Mutating a helical minibinder against a Bacillus VOC family protein

The target, a VOC family protein from Bacillus: MEIKRITRKEFESFPKFKNVEEAIKFFKEKYGDHFMEQGLGPFEEFELGKYYHHLLVLDKEGLKRMSEWMIKNNRLTFPEDSYSETKGMNESVQAIFIFENGRVQVSNLAEE

The starting binder: GKKKISYKKFAKEFIDQLEEVKNSNLSKEEKLKEMQDIAQKAYEIADGNVEFVDEEPEDNEVQLKGLLVLVFPFLSR

Modelled complex:
Amino acid sequence: MEIKRITRKEFESFPKFKNVEEAIKFFKEKYGDHFMEQGLGPFEEFELGKYYHHLLVLDKEGLKRMSEWMIKNNRLTFPEDSYSETKGMNESVQAIFIFENGRVQVSNLAEE
Amino acid sequence: GKKKISYKKFAKEFIDQLEEVKNSNLSKEEKLKEMQDIAQKAYEIADGNVEFVDEEPEDNEVQLKGLLVLVFPFLSR
């Protein structure tokens, strides 16, 4: 099942979170099984602090195909959209970064 | 200088480690933990004082994003 990419407007409507646990709870409640709590990290962002990487899975089948292509080709880079065999695969996920202070960033926000 | 690492070897070793965890008898939670550790270690290597040879050297960050996506399919099985 597919869901739409988080838009800038939707992102701007998110509440402020006190901590990581509140942010995780929000994403689990709002997006259900599309929110994948990866918990990768901590990573450091200069001046913003430490954060953890999670995923919003927009298209489960697309993500599976993208991962299989990367494994088959021994590639760690996302496939290019211009290649016919990989077209659209990078649209399958949206990264969610949750900072230790509860701040959230979302990759590749849709315009609307 | 920088430590020189073969991109092809680095990518293969990382993928092989993830596949070994995927094919193990670990619980789903244990597989997640192991894959997180593998991804974190690979990220720290690529973010360190390293130059990838035998590949275009420009975009370690793009390559690291690929690492983060690969964890999910192993967990969804």

The site combines a target helix bearing L63, M66, S67, M70 and I71, the loop from N74 to F78, and a sheet with the adjoining Q38 to F43 segment. The binder lays its third helix across this surface, with its first helix beside target L76 and its second beside target L40 and F43. All structures and changes in binding described here are computed, not measured. Mutations are always in the binder.

Step 1. F10Y and P73E alter residues that rest on target L76 and S67, respectively. The pair is predicted to destabilize the complex and is dropped. No reliable pose emerges, so neither mutation can be singled out.

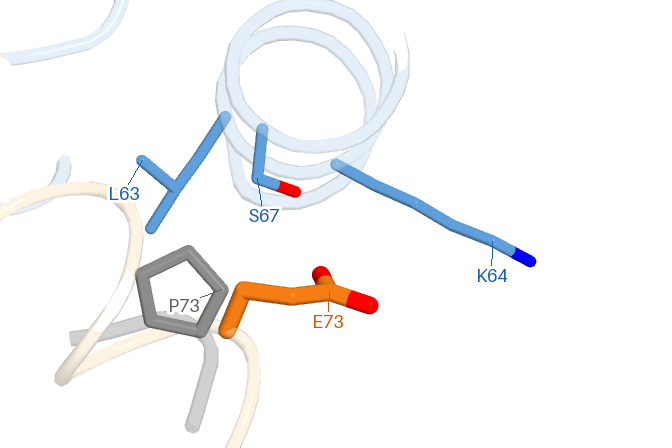
P73E near target L63, K64 and S67, with the old side chain gray, the new one orange and target residues blue. The close-ups each come from a single predicted structure, whose polar contacts are dashed; the text goes by what most predictions agree on, which may be fewer bonds.

Step 2. K65Q replaces a lysine lying against target F78. Predicted affinity increases, and this becomes the running best. Glutamine keeps that contact, while binder L32 reaches target Q38 and V62 leaves target T77. A neutral side chain may sit more easily in this largely nonpolar region.

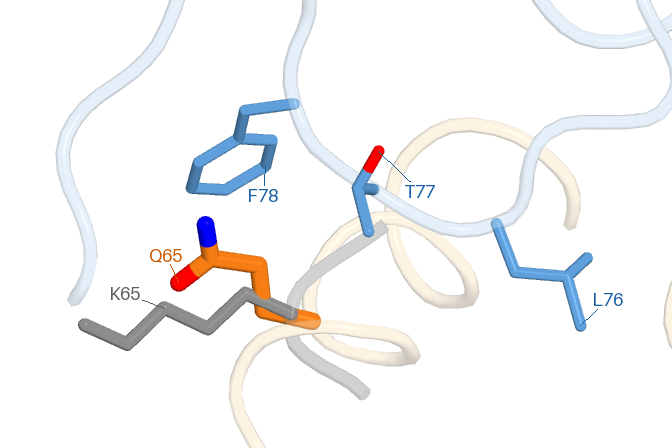
K65Q with target L76, T77 and F78.

Step 3. Y43W enlarges the ring touching target F43, and L64F changes a leucine with no steady partner. The calculation strongly disfavors the pair, which is discarded. The pose is uncertain, and crowding by either larger side chain is only a possibility.

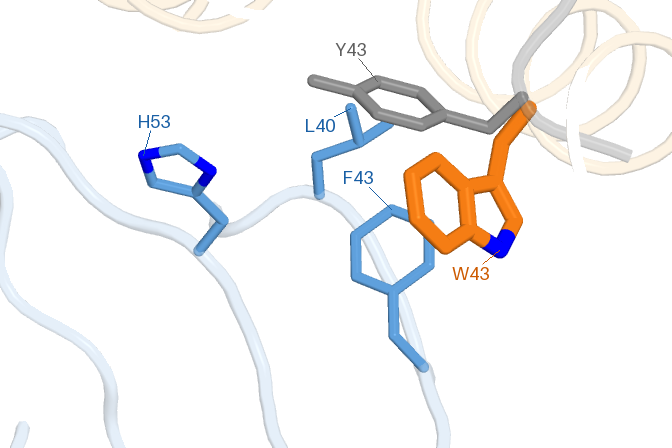
Y43W overlaid on the earlier pose, with target L40, F43 and H53.

Step 4. L64K puts a charge in place of that same unengaged leucine. It is predicted to be very harmful, and the running best stands. Without a dependable pose, there are no contacts to explain why.

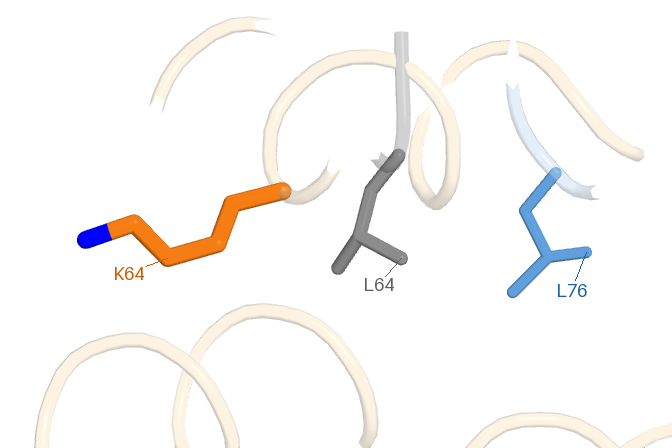
L64K overlaid on the earlier pose, near target L76.

Step 5. L64K returns alongside Q63L, which replaces a glutamine touching target T77. Together they are predicted to stabilize the complex, and both are kept. Binder L63 meets target L76, while binder K64 lies along target F43 and H53 and hydrogen-bonds to target Y51. Only Q63L separates this from step 4, so the leucine may seat the helix where lysine can use both its hydrocarbon stem and its amino group.

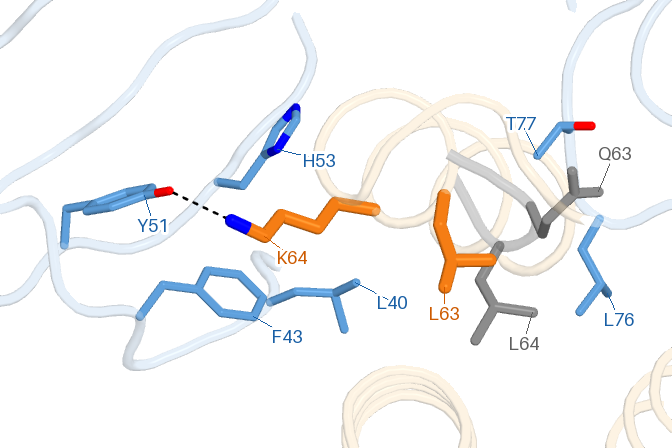
L64K and Q63L, the old binder overlaid on the new pose, with target L40, F43, Y51, H53, L76 and T77.

Step 6. F10L, E55I and R77K change a ring on target L76, a salt bridge to target R75, and an arginine near the like-charged target K64. Predicted affinity decreases sharply, and none is kept. No new residue holds a steady contact, and binder L70 parts from target I71. Losing the ring or the salt bridge could be responsible, but their effects are not separated.

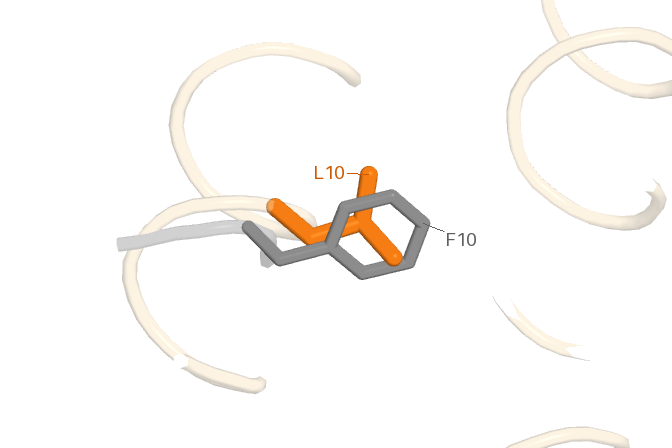
F10L, with the old binder overlaid on the new pose.

Step 7. Q36L removes a glutamine that touches target Q38 and hydrogen-bonds to the backbone of target G39. The calculation favors it, giving a new running best. Leucine retains only the Q38 contact, but binder Q40 and K8 gain hydrogen bonds to the backbones of target P42 and N73. The benefit may come from this resettling.

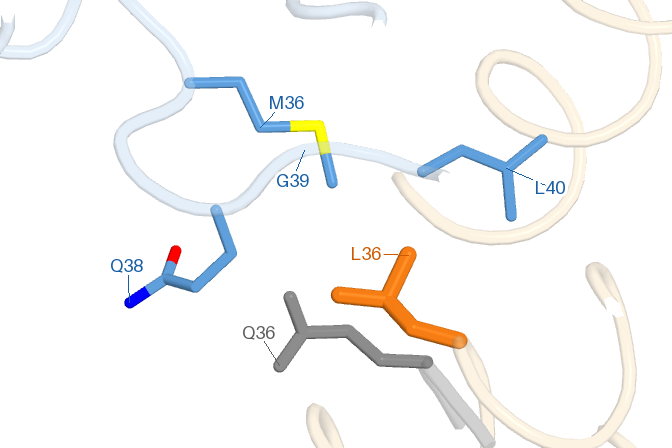
Q36L with target M36, Q38, G39 and L40.

Step 8. L63V shortens the binder leucine on target L76. Predicted affinity is essentially unchanged, and leucine stays. Valine only grazes L76, but new hydrogen bonds from binder Y7 to target T77 may compensate.

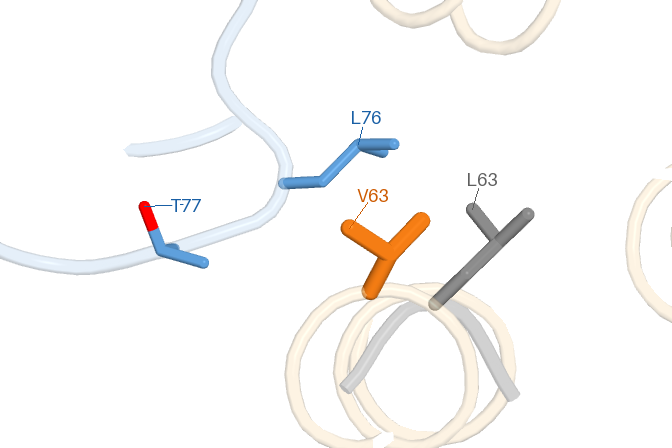
L63V with target L76 and T77.

Step 9. L32F enlarges a residue touching target Q38. The mutation is predicted to be harmless but no help, and is not adopted. The ring also reaches target M36, suggesting spare room that offers little reward for filling it.

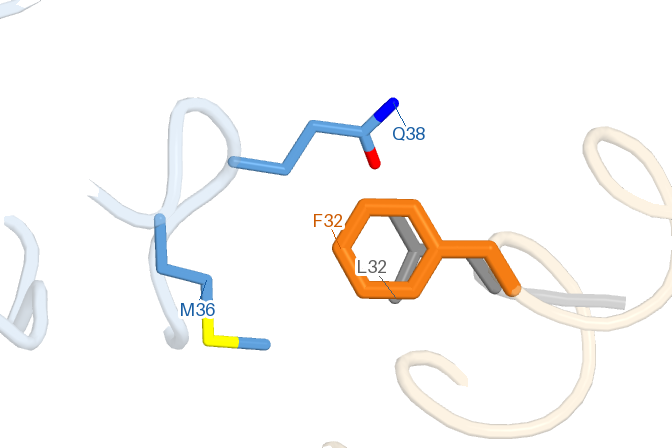
L32F with target M36 and Q38.

Step 10. E58V changes a loop glutamate with no steady contact, and F72Y adds a hydroxyl to the ring against target V57 and L63. The pair is predicted to be helpful and joins the running best. Tyrosine keeps both partners and adds target M36, while valine just brushes target T77. The broader ring contact is a plausible cause, though neither mutation is tried alone.

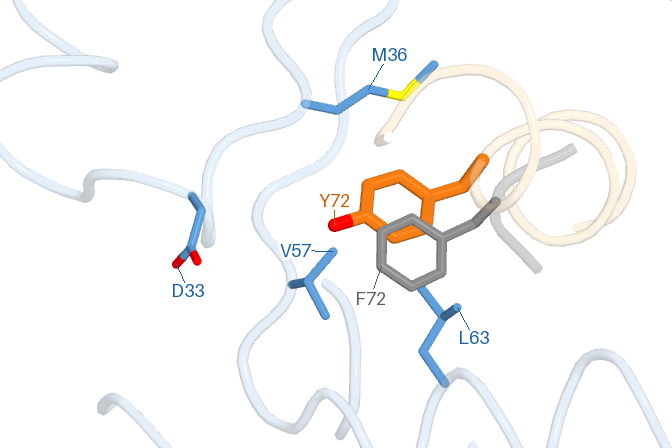
F72Y with target D33, M36, V57 and L63.

Step 11. I15V trims an isoleucine spanning target I71 and N74. Predicted affinity decreases, so isoleucine remains. Valine touches only I71, and its shorter reach probably leaves this patch less well covered.

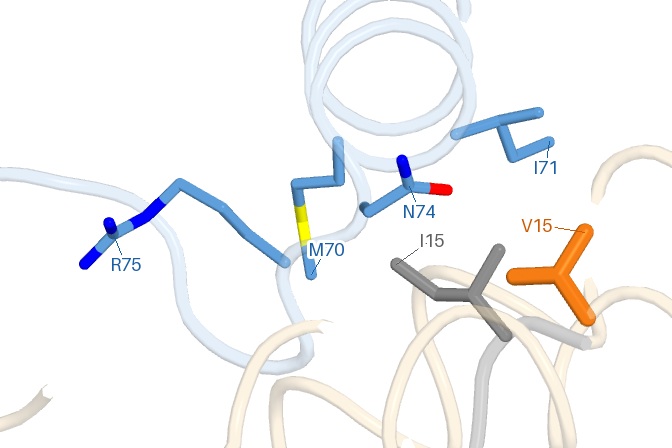
I15V with target M70, I71, N74 and R75.

Step 12. A11V adds bulk to an alanine facing target R75 and L76. It is disfavored by the calculation and set aside. Valine gains target N74 as binder I15 loses it, an exchange that does not by itself explain the result.

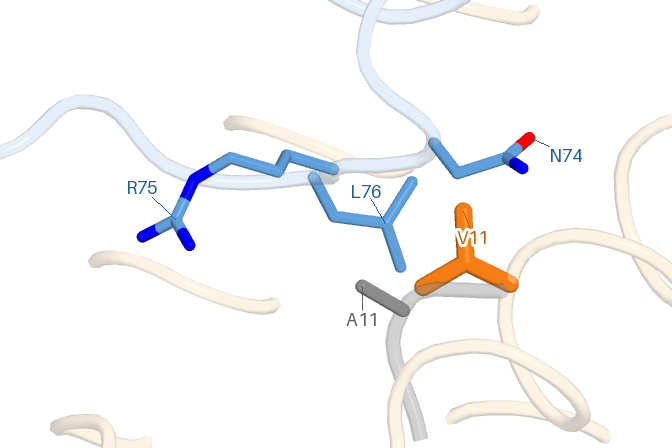
A11V with target N74, R75 and L76.

Step 13. A11V is now paired with Q65K, reversing step 2 at a glutamine that has come to lie on target L55 and V93. This is predicted to destabilize the complex, and neither is retained. Valine behaves as before, while lysine trades its nonpolar partners for a hydrogen bond to target N90. Since A11V alone is also disfavored, the lysine's share is unclear.

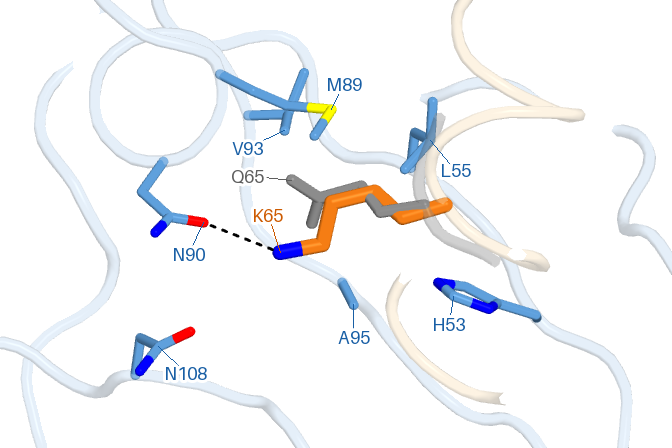
Q65K with target H53, L55, M89, N90, V93, A95 and N108.

Step 14. L36K replaces the leucine on target Q38. The calculation is indifferent, and the running best is unchanged. Lysine skims target Q38, G39 and L40, while binder Y43 gains a hydrogen bond to target Y51. Position 36 apparently need not be hydrophobic.

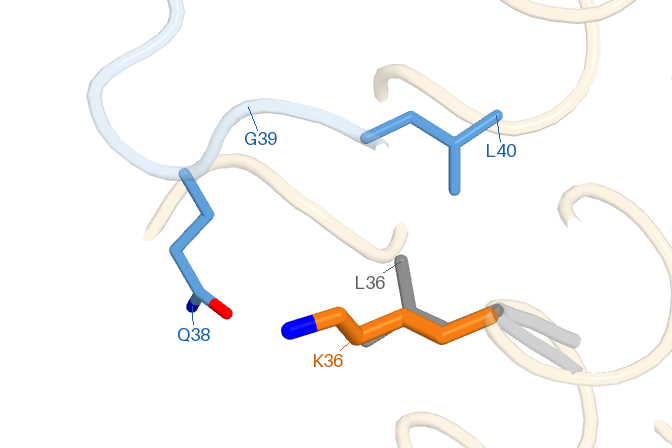
L36K with target Q38, G39 and L40.

Step 15. A11V, still facing target R75 and L76, is combined with V62E, at a valine on target T77, and P73E, at a proline now lacking steady contact. Predicted affinity increases, and all three are carried forward. Binder V11 again adds target N74. E62 keeps target T77 and hydrogen-bonds to the backbone of target F78, and E73 lies against target L63 and S67. Comparison with step 12 points to one or both glutamates, perhaps through the new hydrogen bond or a more regular helix without proline. P73E also appears in the disfavored step 1, so its value may depend on context.

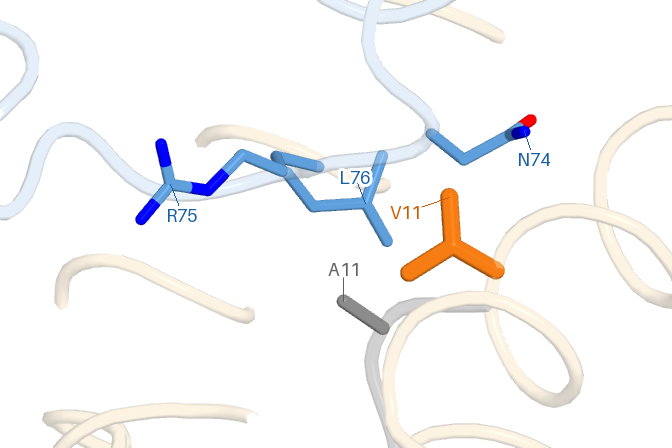
A11V with target N74, R75 and L76.

Step 16. L63E and F74W alter the binder's contacts with target L76 and I71, respectively. The pair is predicted to be very harmful and is dropped. No trustworthy pose is found. A charge against leucine or an oversized ring could each be the cause.

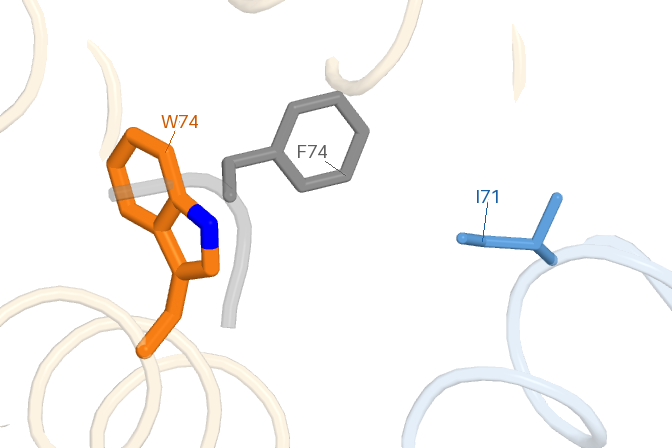
F74W overlaid on the earlier pose, near target I71.

The best design overall comes from step 15 and is predicted to bind far better than the start, with a confidently modelled interface. It carries A11V, Q36L, E58V, V62E, Q63L, L64K, K65Q, F72Y and P73E.

Its sequence: GKKKISYKKFVKEFIDQLEEVKNSNLSKEEKLKEMLDIAQKAYEIADGNVEFVDEEPVDNEELKQGLLVLVYEFLSR

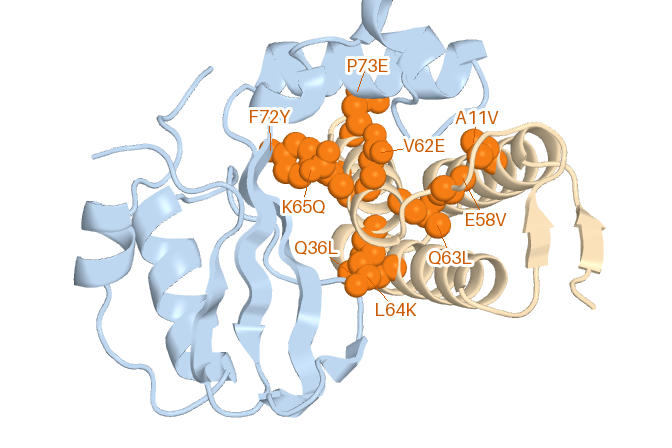
The whole final complex, target pale blue and binder pale orange, with side chains that differ from the start as orange spheres.

The predictions favor a nonpolar core centered on the binder's third helix. Binder V11, F14, L63, L67 and L70 surround target L76, binder L68, V69 and Y72 cover the sheet and helix, and binder I15 and F74 meet target I71. Around this core they favor polar groups with partners: binder Y7, Q40 and E62 on target backbone, E55 on target R75, K64 on target Y51, and a neutral Q65 between target N90 and V93.

Position 63 accepts leucine or valine, 32 leucine or phenylalanine, and 36 leucine or lysine. The calculations argue against shortening I15, introducing K64 while glutamine remains at 63, or adding V11 without the accompanying glutamates. Larger rings at 43, 64 and 74, a charge at 63, and replacement of F10 or E55 also warrant caution, although each is disfavored only in combination with other mutations.